The binder covers one continuous, largely greasy face of the target, formed where the edge of a β-strand lies between two helices. The target is a RelA/SpoT domain-containing protein from Pseudomonadota; the family is best known for making and breaking down the alarmone (p)ppGpp. Every structure and every outcome described here was calculated by a model, and none was tested at the bench.

Target sequence: MASQDYETEKVAFRDFYDTSWDIMDAARNAFLTLVRSLLATDPAIAGAKVEGRVKEREECLSKFRLKYLTVLESEKTAYSIRDHISDLIGLRIVCFYEDDVERVKALI

Starting binder, a minibinder of 79 residues: HKIYTIDIFIRFPDSDDDDSDDDFSKKARSALLSLLFDALIKLEDNGDDADIAAAAKKVLKNLDISVRIKEVEIDDDFD

This is the structural model for those sequences.
Amino acid sequence: MASQDYETEKVAFRDFYDTSWDIMDAARNAFLTLVRSLLATDPAIAGAKVEGRVKEREECLSKFRLKYLTVLESEKTAYSIRDHISDLIGLRIVCFYEDDVERVKALI
Amino acid sequence: HKIYTIDIFIRFPDSDDDDSDDDFSKKARSALLSLLFDALIKLEDNGDDADIAAAAKKVLKNLDISVRIKEVEIDDDFD
């Protein structure tokens, strides 16, 4: 539940993250498989690699503190940290050739 | 020597806690997981490139995707 207390919201976020870890990691693997399979449908793509990660728990909290906390405290509204983490799972498609960038963009 | 990256960021919805104060987040998580599993089943059952592409695009269209293109050295970390 949302509150205005940063320490309370940190505890809530850690609990959410820790109880969700297994499903987030499984989702990361599933998204990797999905995107790799999508790229494989275009044989003209000469060199592309797909990487993925779940953002580390304390990194999520550090980013929230640095980017959002001061503004939210000044607004004096209840907040939930998890609502401000938009990059919990990240995938990166690495292209070695500029022409492949446009091919990848068209596929996704 | 240049490389190019396309970053996809996925906001994974909340856990299965029914006491969530946001019914939309719970429904969105269930819908995303269902689409993802349907796509994975099609990948295992079908080698047809068109079916794979259609399933993947359906999942990707239902995500909050932030695409970032940059020219980087090979050693760059995730943002």

The target strand from Ile89 to Cys95 offers an open edge. One target helix contributes Ile23, Ala26, Ala27, Ala30, Phe31, Leu34 and Leu38, and another contributes Val101, Val104 and Leu107. Charge sits at the margins, on Arg82, Asp83 and Arg92.

In the starting model, the binder's first strand paired backbone to backbone with that edge: Tyr4 with Cys95, Ile6 with Ile93, Ile8 with Leu91 and Ile10 with Ile89. The binder's two helices covered the target's helical side, while Phe78, near the binder's end, lay over Arg53, Gly90, Leu91 and Arg92. Each candidate below was compared with the baseline, meaning the best design up to that point.

### Trial 1: Ile8Trp and Asp19Met

The first candidate carried two edits. Ile8, in the binder's first strand, shared backbone hydrogen bonds with target Leu91; Asp19, in a loop, had no lasting contact with the target. Together, Ile8Trp and Asp19Met were computed to be unfavorable, and the baseline stayed as it was. The model could not place this candidate reliably, so its new contacts are unknown. Tryptophan's much greater bulk may have been hard to fit in the strand, though the pair was never separated.

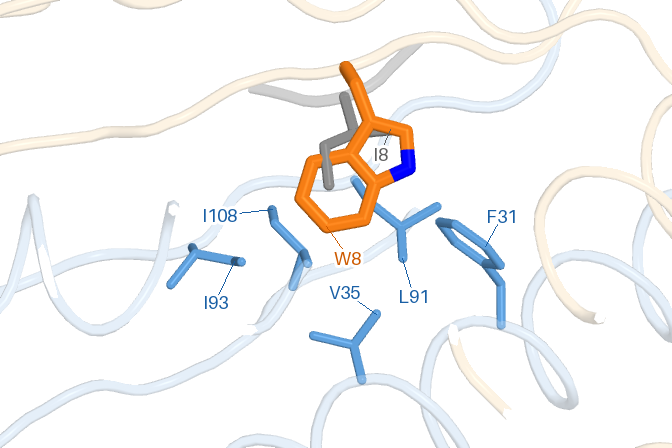
Ile8Trp beside target residues Phe31, Val35, Leu91, Ile93 and Ile108, with the old side chain in gray, the new one in orange and the target in blue. In every panel, a dashed line is a polar contact in that particular model; the text counts only contacts that most of the models share.

### Trial 2: Phe12Glu and Phe78Trp

Phe12, in a binder loop, nestled against target Ile23, Met24, Ala27 and Ile89. Phe78 covered Arg53, Gly90, Leu91 and Arg92. The candidate changed the first to glutamate and the second to tryptophan. The predicted effect was negative, and the baseline was kept. No trustworthy pose was available. Glutamate's charge was probably a poor match for the apolar surroundings of position 12; the share owed to Phe78Trp could not be told.

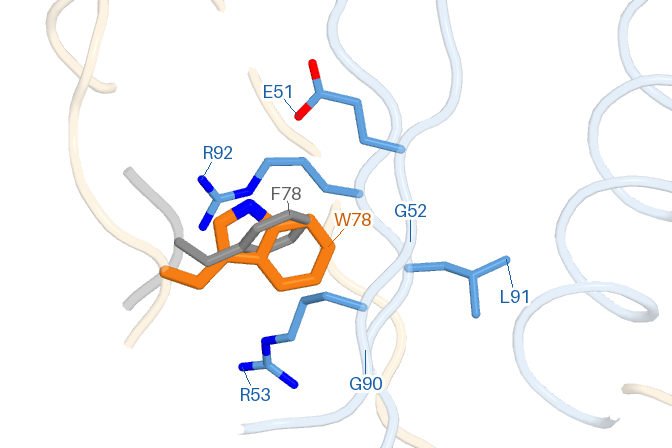
Phe78Trp beside target residues Glu51, Gly52, Arg53, Gly90, Leu91 and Arg92.

### Trial 3: Lys57Arg and Asp79Gln

Lys57, on the binder's second helix, lay against target Leu107. Asp79, at the chain's end, only brushed Lys55 and Asp87. The edits were Lys57Arg and Asp79Gln, and the pair was computed to be favorable. This candidate became the new baseline. Arg57 kept Leu107, added Leu38, and its side chain hydrogen-bonded to the backbone of Leu107. Gln79 held no lasting contact. Arginine's larger, hydrogen-bonding side chain may have helped, but the two edits were not tested apart.

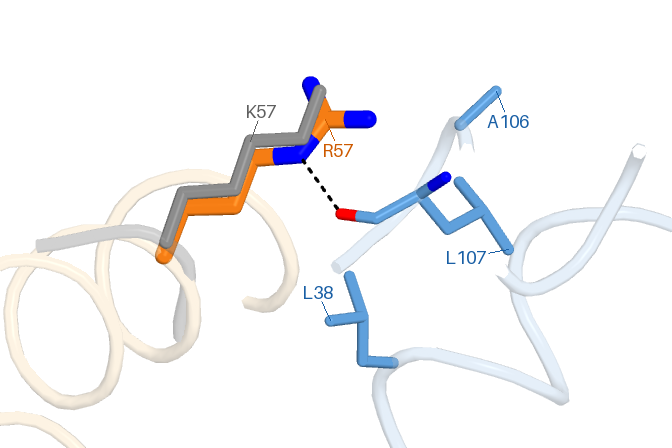
Lys57Arg beside target residues Leu38, Ala106 and Leu107.

### Trial 4: Tyr4Lys, Ala39Leu and Val67Trp

Tyr4 paired through its backbone with target Cys95, rested on Tyr97, Glu98 and Val101, and hydrogen-bonded to Glu98. Ala39, on the first helix, touched Leu34, and Val67, on the second strand, grazed Ile108. The candidate combined Tyr4Lys, Ala39Leu and Val67Trp. It was computed to be strongly unfavorable, leaving the baseline in place. Its pose was too uncertain to read. Replacing an aromatic ring with a flexible, charged chain may have cost packing at position 4, but any of the three edits could have contributed.

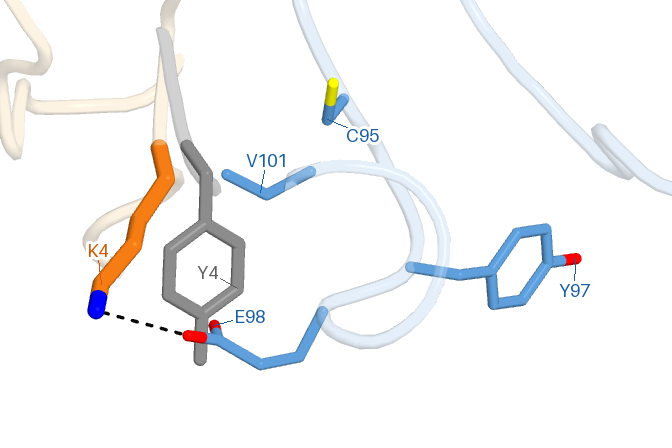
Tyr4Lys beside target residues Cys95, Tyr97, Glu98 and Val101.

### Trial 5: Thr5Asp and Ile8Leu

Thr5 packed against target Arg92, while its near neighbor Ile8 kept its backbone pairing with Leu91. The edits were Thr5Asp and Ile8Leu. Their predicted effect was heavily negative, and the baseline did not change. With no dependable pose, the contacts offer no explanation. The result is puzzling on charge alone, since an aspartate near Arg92 might have been expected to help.

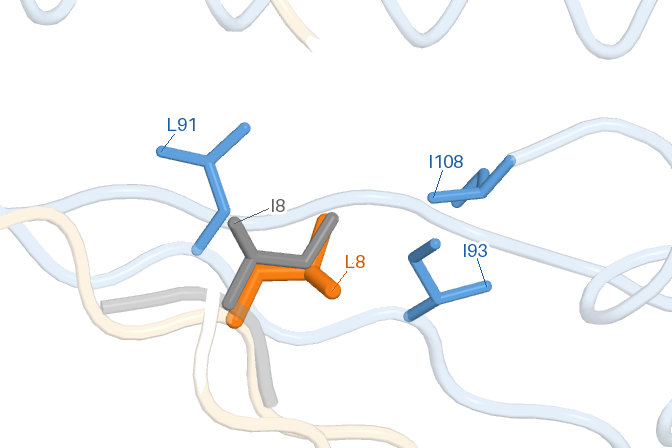
Ile8Leu beside target residues Leu91, Ile93 and Ile108.

### Trial 6: Ile8Asp, Arg11Asn and Ala53Asp

Three edits came together here. Ile8 still paired with target Leu91. Arg11 used its side chain to hydrogen-bond to the backbone of Asp83 and also lay on Ser86. Ala53, on the second helix, had slight contact with Leu38 and Thr41. The candidate bore Ile8Asp, Arg11Asn and Ala53Asp, and it was computed to be very unfavorable; the baseline remained. The pose could not be trusted. Two new negative charges beside largely apolar surface are a likely burden, though the contribution of each edit is unresolved.

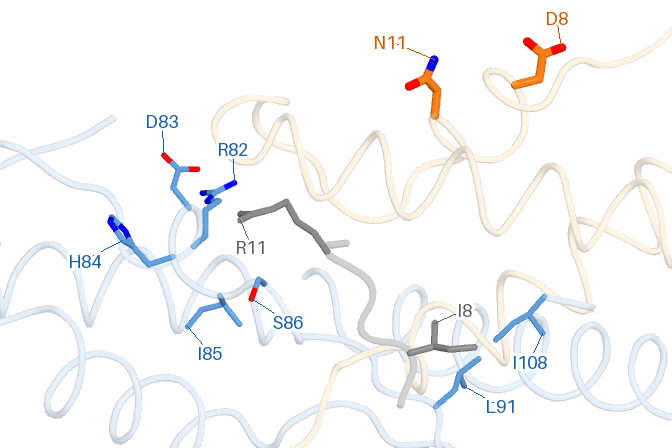
Arg11Asn and Ile8Asp beside target residues Arg82, Asp83, His84, Ile85, Ser86, Leu91 and Ile108, with the candidate laid onto the earlier design's pose.

### Trial 7: Leu36Ala, Leu40Ser and Ala53Leu

On the first helix, Leu36 packed on target Ala30, Phe31 and Leu34, and Leu40 on Ala30, Thr33 and Leu34. On the second, Ala53 made only passing contact with Leu38 and Thr41. The edits were Leu36Ala, Leu40Ser and Ala53Leu. The predicted effect was strongly positive, and the candidate became the baseline. Ala36 kept Phe31, Ser40 kept Ala30 and Thr33, and Leu53 settled on Ser37, Leu38 and Thr41. Binder Phe37, itself unedited, gained Ala26 and Ala27. Better apolar coverage by Leu53 and Phe37 may have outweighed the trimmed leucines, but the three edits were not separated.

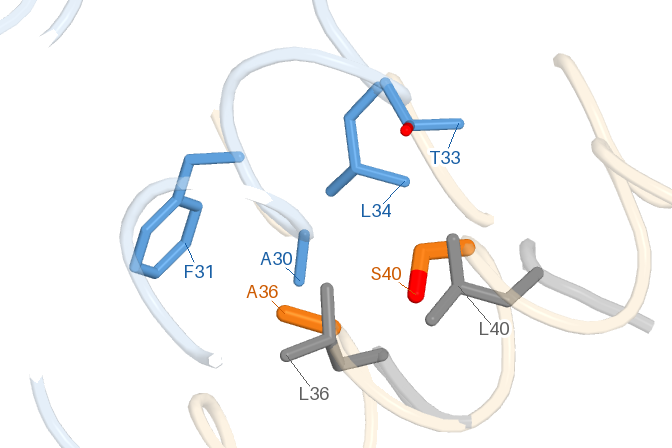
Leu36Ala and Leu40Ser beside target residues Ala30, Phe31, Thr33 and Leu34.

### Trial 8: His1Gln and Ser66Arg

Neither His1, at the binder's start, nor Ser66, on its second strand, had a lasting contact with the target. The candidate carried His1Gln and Ser66Arg. It was computed to be favorable and was carried forward as the baseline. Gln1 just reached Phe96, and Arg66 settled on nothing in particular. Elsewhere, Tyr4 gained Cys95, Ile8 gained side-chain packing on Leu91, and Ile10 gained a backbone pairing with Leu88. The edited residues' own contacts do not account for the gain.

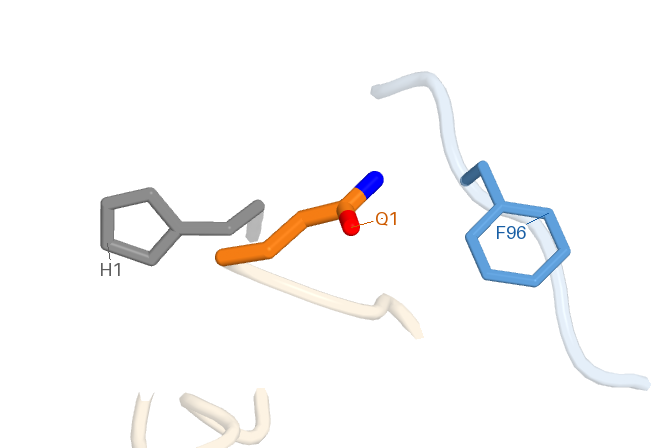
His1Gln beside target residue Phe96.

### Trial 9: Phe37Val and Lys70His

Phe37, on the first helix, now filled a patch made by target Ile23, Ala26, Ala27 and Ala30. Lys70, on the second strand, sat near the like charge of Arg92. The edits were Phe37Val and Lys70His. Together they were computed to be strongly unfavorable, so the baseline held. Val37 merely grazed Ala30, and His70 had slight contact with Arg92. Valine is probably too small to cover the patch that phenylalanine filled, although His70 may also have played a part.

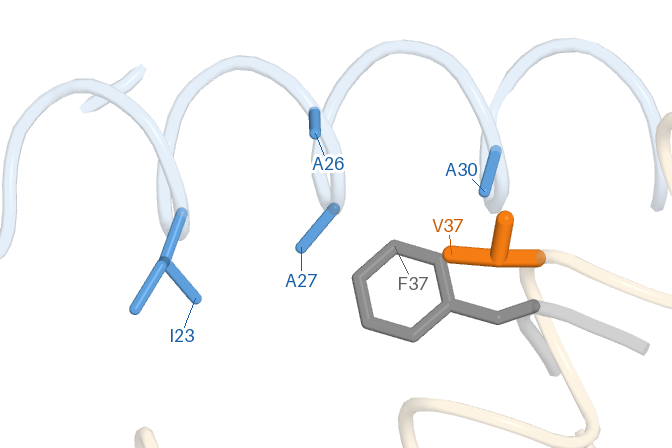
Phe37Val beside target residues Ile23, Ala26, Ala27 and Ala30.

### Trial 10: Asp7Leu, Asp14Ile and Phe37Arg

Asp7 formed a salt bridge with target Arg92. Asp14 formed one with Arg82 but also sat near the like charge of Asp83. Phe37 covered the Ile23 and alanine patch. The candidate combined Asp7Leu, Asp14Ile and Phe37Arg. The predicted effect was severely negative, and the baseline was retained. Leu7 still packed on Arg92, and Ile14 lay on Phe16 and Arg82, with its backbone hydrogen-bonded to Arg82. Arg37 had only light contact with Ile23, Ala26 and Ala30. Losing two salt bridges and placing a charge on an apolar patch plausibly hurt together.

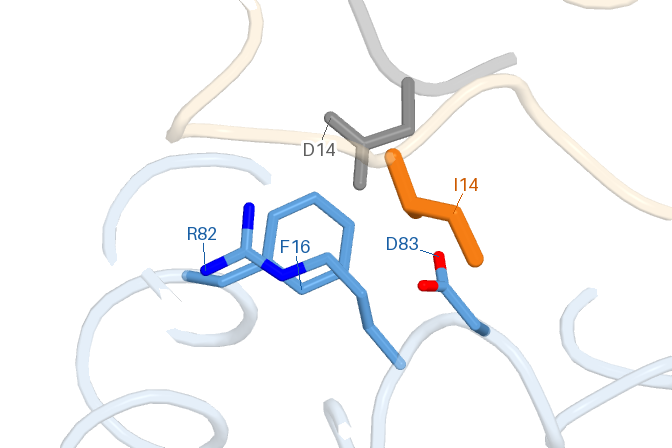
Asp14Ile beside target residues Phe16, Arg82 and Asp83.

### Trial 11: Ile3Glu, Phe37Tyr and Leu53Val

Ile3, early in the first strand, packed on target Val94 and Phe96. Phe37 held its four-residue patch, and Leu53 its place on Ser37, Leu38 and Thr41. The edits were Ile3Glu, Phe37Tyr and Leu53Val. The combination was computed to be highly unfavorable, and the baseline stood. Glu3 kept both partners. Tyr37 hydrogen-bonded to Asn29 but packed only on Ala30, while Val53 barely met Leu38. The new hydrogen bond seemingly did not repay the apolar contact lost at positions 37 and 53.

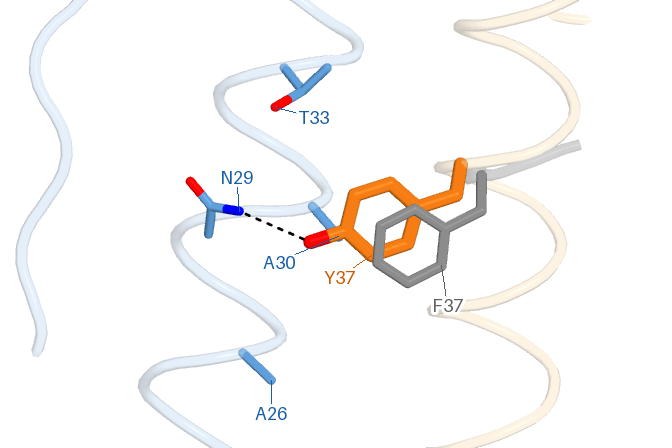
Phe37Tyr beside target residues Ala26, Asn29, Ala30 and Thr33, with the old binder laid onto the new pose.

### Trial 12: Phe12Met and Val59Thr

Phe12 now packed on target Ile23, Met24, Leu88 and Ile89. Val59, on the second helix, lay on Leu34. The candidate carried Phe12Met and Val59Thr. Its predicted effect was negative, and it was set aside. Met12 kept Met24, Leu88 and Ile89 but lost Ile23; Thr59 kept Leu34. Methionine lacks phenylalanine's broad aromatic face, which may explain the narrower coverage, though threonine's added polarity cannot be excluded.

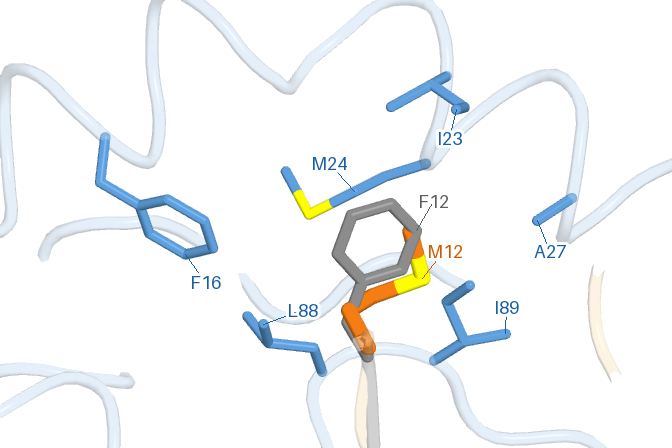
Phe12Met beside target residues Phe16, Ile23, Met24, Ala27, Leu88 and Ile89.

### Trial 13: Asp14Gly and Leu33Glu

Asp14 again bridged to target Arg82 while lying close to Asp83. Leu33, on the first helix, packed on Ala27 and Phe31. The edits were Asp14Gly and Leu33Glu. They were computed to be strongly unfavorable as a pair, and the baseline was unchanged. The candidate's pose was not reliable enough to describe. A charged glutamate is likely to suit the apolar surroundings of position 33 poorly, but the loss of Asp14's charge may matter too.

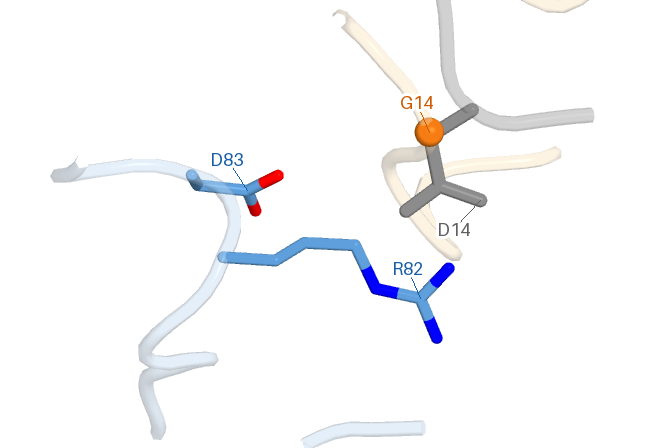
Asp14Gly beside target residues Arg82 and Asp83.

### Trial 14: Leu33Val, Phe37Leu and Ser40Ala

All three edited positions lay on the first helix. Leu33 packed on target Ala27 and Phe31, Phe37 on Ile23, Ala26, Ala27 and Ala30, and Ser40 on Ala30 and Thr33. The candidate had Leu33Val, Phe37Leu and Ser40Ala. A large negative effect was predicted, and the baseline survived. Val33 only skimmed Ala27, Leu37 kept just Ala26 and Ala30, and Ala40 kept both of its partners. Smaller side chains at 33 and 37 probably left apolar surface less well covered.

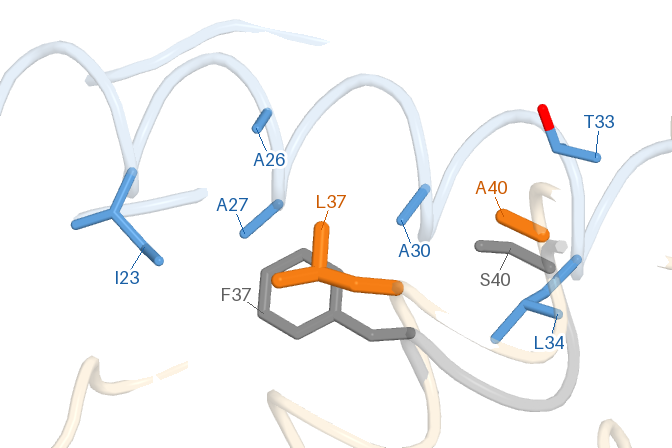
Phe37Leu and Ser40Ala beside target residues Ile23, Ala26, Ala27, Ala30, Thr33 and Leu34.

### Trial 15: Ile6Lys and Asp17Glu

Ile6, in the middle of the first strand, paired with target Ile93 through its backbone and packed on Val101 and Val104. Asp17, in a loop, lightly touched Met1. The edits were Ile6Lys and Asp17Glu. This candidate was computed to be very unfavorable, and the baseline was kept. Lys6 preserved the backbone pairing and lay on Ile93, but both valines were lost. Glu17 had no lasting contact. A charged lysine was probably a poor replacement for isoleucine beside those valines.

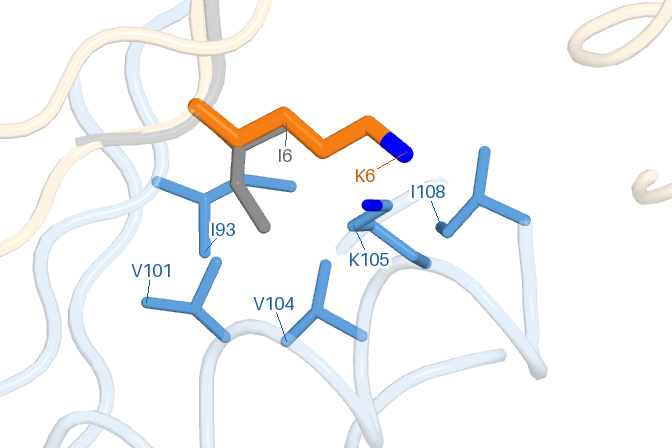
Ile6Lys beside target residues Ile93, Val101, Val104, Lys105 and Ile108.

### Trial 16: Ile3Val and Ile8Leu

Ile3 packed on target Val94 and Phe96. Ile8 paired with Leu91 and also packed on it. The candidate made two conservative edits, Ile3Val and Ile8Leu. The predicted effect was positive, and the candidate became the baseline. Val3 kept both partners. Leu8 kept its pairing and packing with Leu91 and added Ile108. Leucine's differently branched chain may reach Ile108 more readily, although Ile3Val could share the credit.

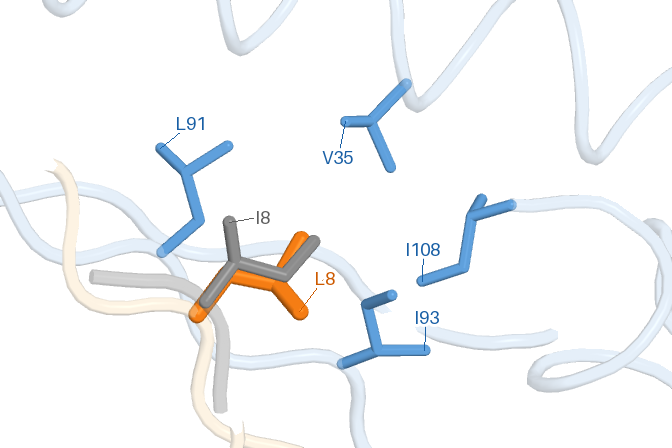
Ile8Leu beside target residues Val35, Leu91, Ile93 and Ile108.

### Trial 17: Glu44Arg, Gly47Pro and Phe78Trp

Glu44, late in the first helix, touched target Thr33 lightly, and Gly47, in the following loop, had no steady contact. Phe78 lay on Arg53, Gly90, Leu91 and Arg92. The edits were Glu44Arg, Gly47Pro and Phe78Trp. Their combined effect was computed to be neutral, and the baseline was not replaced. Arg44 brushed Asn29 and Thr33, Pro47 remained free, and Trp78 packed on Glu51 and Arg92. One aromatic ring may roughly substitute for another at position 78, unless opposing effects canceled.

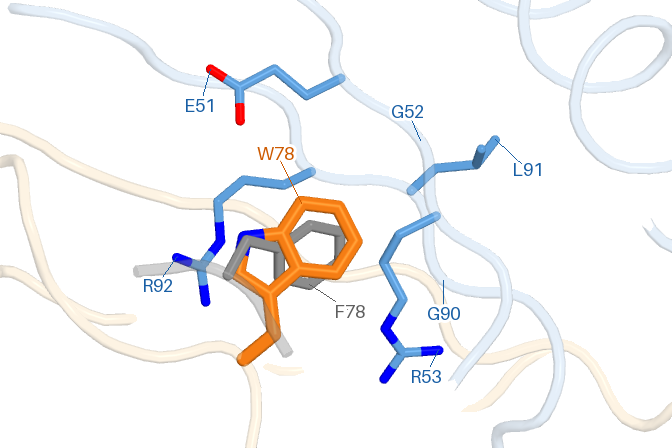
Phe78Trp beside target residues Glu51, Gly52, Arg53, Gly90, Leu91 and Arg92.

### Trial 18: Ile6Leu and Phe78Trp

Ile6 held its pairing with target Ile93 and its packing on Val101 and Val104; Phe78 kept its four partners. The candidate joined Ile6Leu to Phe78Trp. It was computed to be unfavorable, and the baseline stayed. Leu6 retained the backbone pairing but packed on Ile93 and Lys105 instead of the valines. Trp78 kept all of phenylalanine's partners and added Gly52. The lost valine contacts are the likelier cause, though the edits were not isolated.

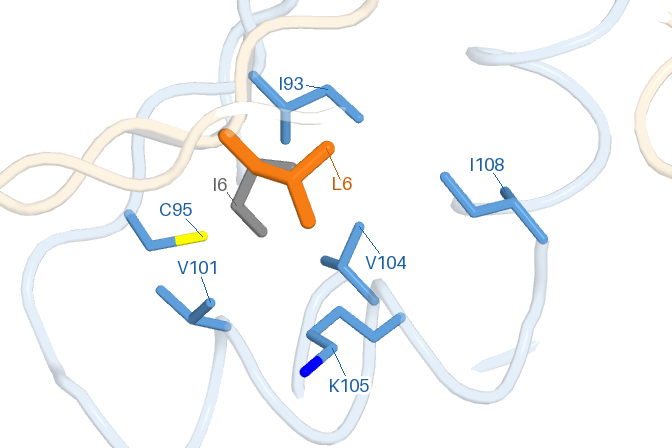
Ile6Leu beside target residues Ile93, Cys95, Val101, Val104, Lys105 and Ile108.

### Trial 19: Lys2Ile and Thr5Asp

Lys2, near the start of the first strand, had no lasting target contact, and Thr5 packed on Arg92. The edits were Lys2Ile and Thr5Asp. The predicted effect was strongly negative, so the baseline was retained. Ile2 lightly touched Phe96. Asp5 stayed on Arg92 and formed a salt bridge with it, yet the candidate still fell far behind. The contacts do not explain this.

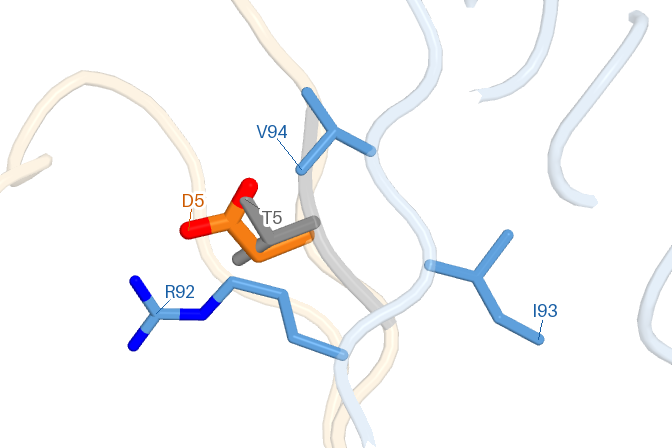
Thr5Asp beside target residues Arg92, Ile93 and Val94.

### The best design

The best design overall was the candidate from Trial 16. It differed from the starting binder by His1Gln, Ile3Val, Ile8Leu, Leu36Ala, Leu40Ser, Ala53Leu, Lys57Arg, Ser66Arg and Asp79Gln, and was computed to be far more favorable.

Final binder sequence: QKVYTIDLFIRFPDSDDDDSDDDFSKKARSALLSLAFDASIKLEDNGDDADILAAARKVLKNLDIRVRIKEVEIDDDFQ

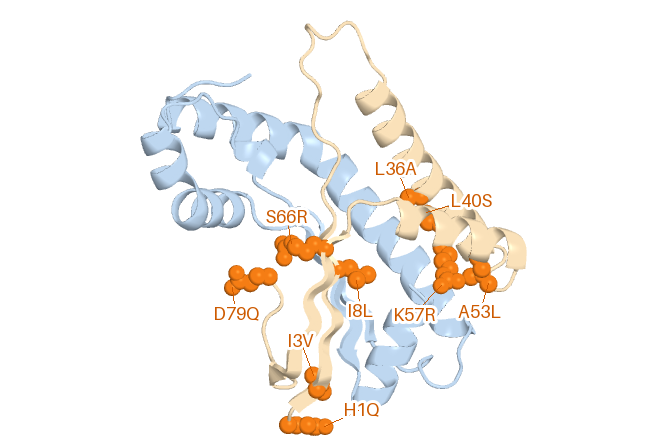
The whole final complex, with the target in pale blue, the binder in pale orange and the side chains that differ from the start shown as orange spheres.

### What this target wants from a binder

The predictions favor a binder strand that pairs with the target edge from Ile89 to Cys95, with apolar side chains at alternate positions. Position 6 favors isoleucine, which reaches Val101 and Val104; lysine and leucine both lost those contacts. Position 8 accepts isoleucine or leucine, while candidates with tryptophan or aspartate there did poorly.

On the first helix, position 37 favors phenylalanine over the Ile23 and alanine patch. Valine, arginine, tyrosine and leucine all appeared in far weaker predictions, though always with other edits. Leucine at 33 and phenylalanine at 12 look similarly useful. Small residues at 36 and 40 are tolerated alongside leucine at 53, and arginine at 57 can hydrogen-bond to the target's backbone near Leu107.

Charge is best kept to the rim. Aspartate at 7 can answer Arg92, but aspartate at 5 fared badly twice, so a salt bridge alone is no guarantee. An aromatic residue at 78 seems suitable, with the choice between phenylalanine and tryptophan unsettled. Above all, the predictions advise against charged side chains on the apolar patches and against shrinking the residues that cover them.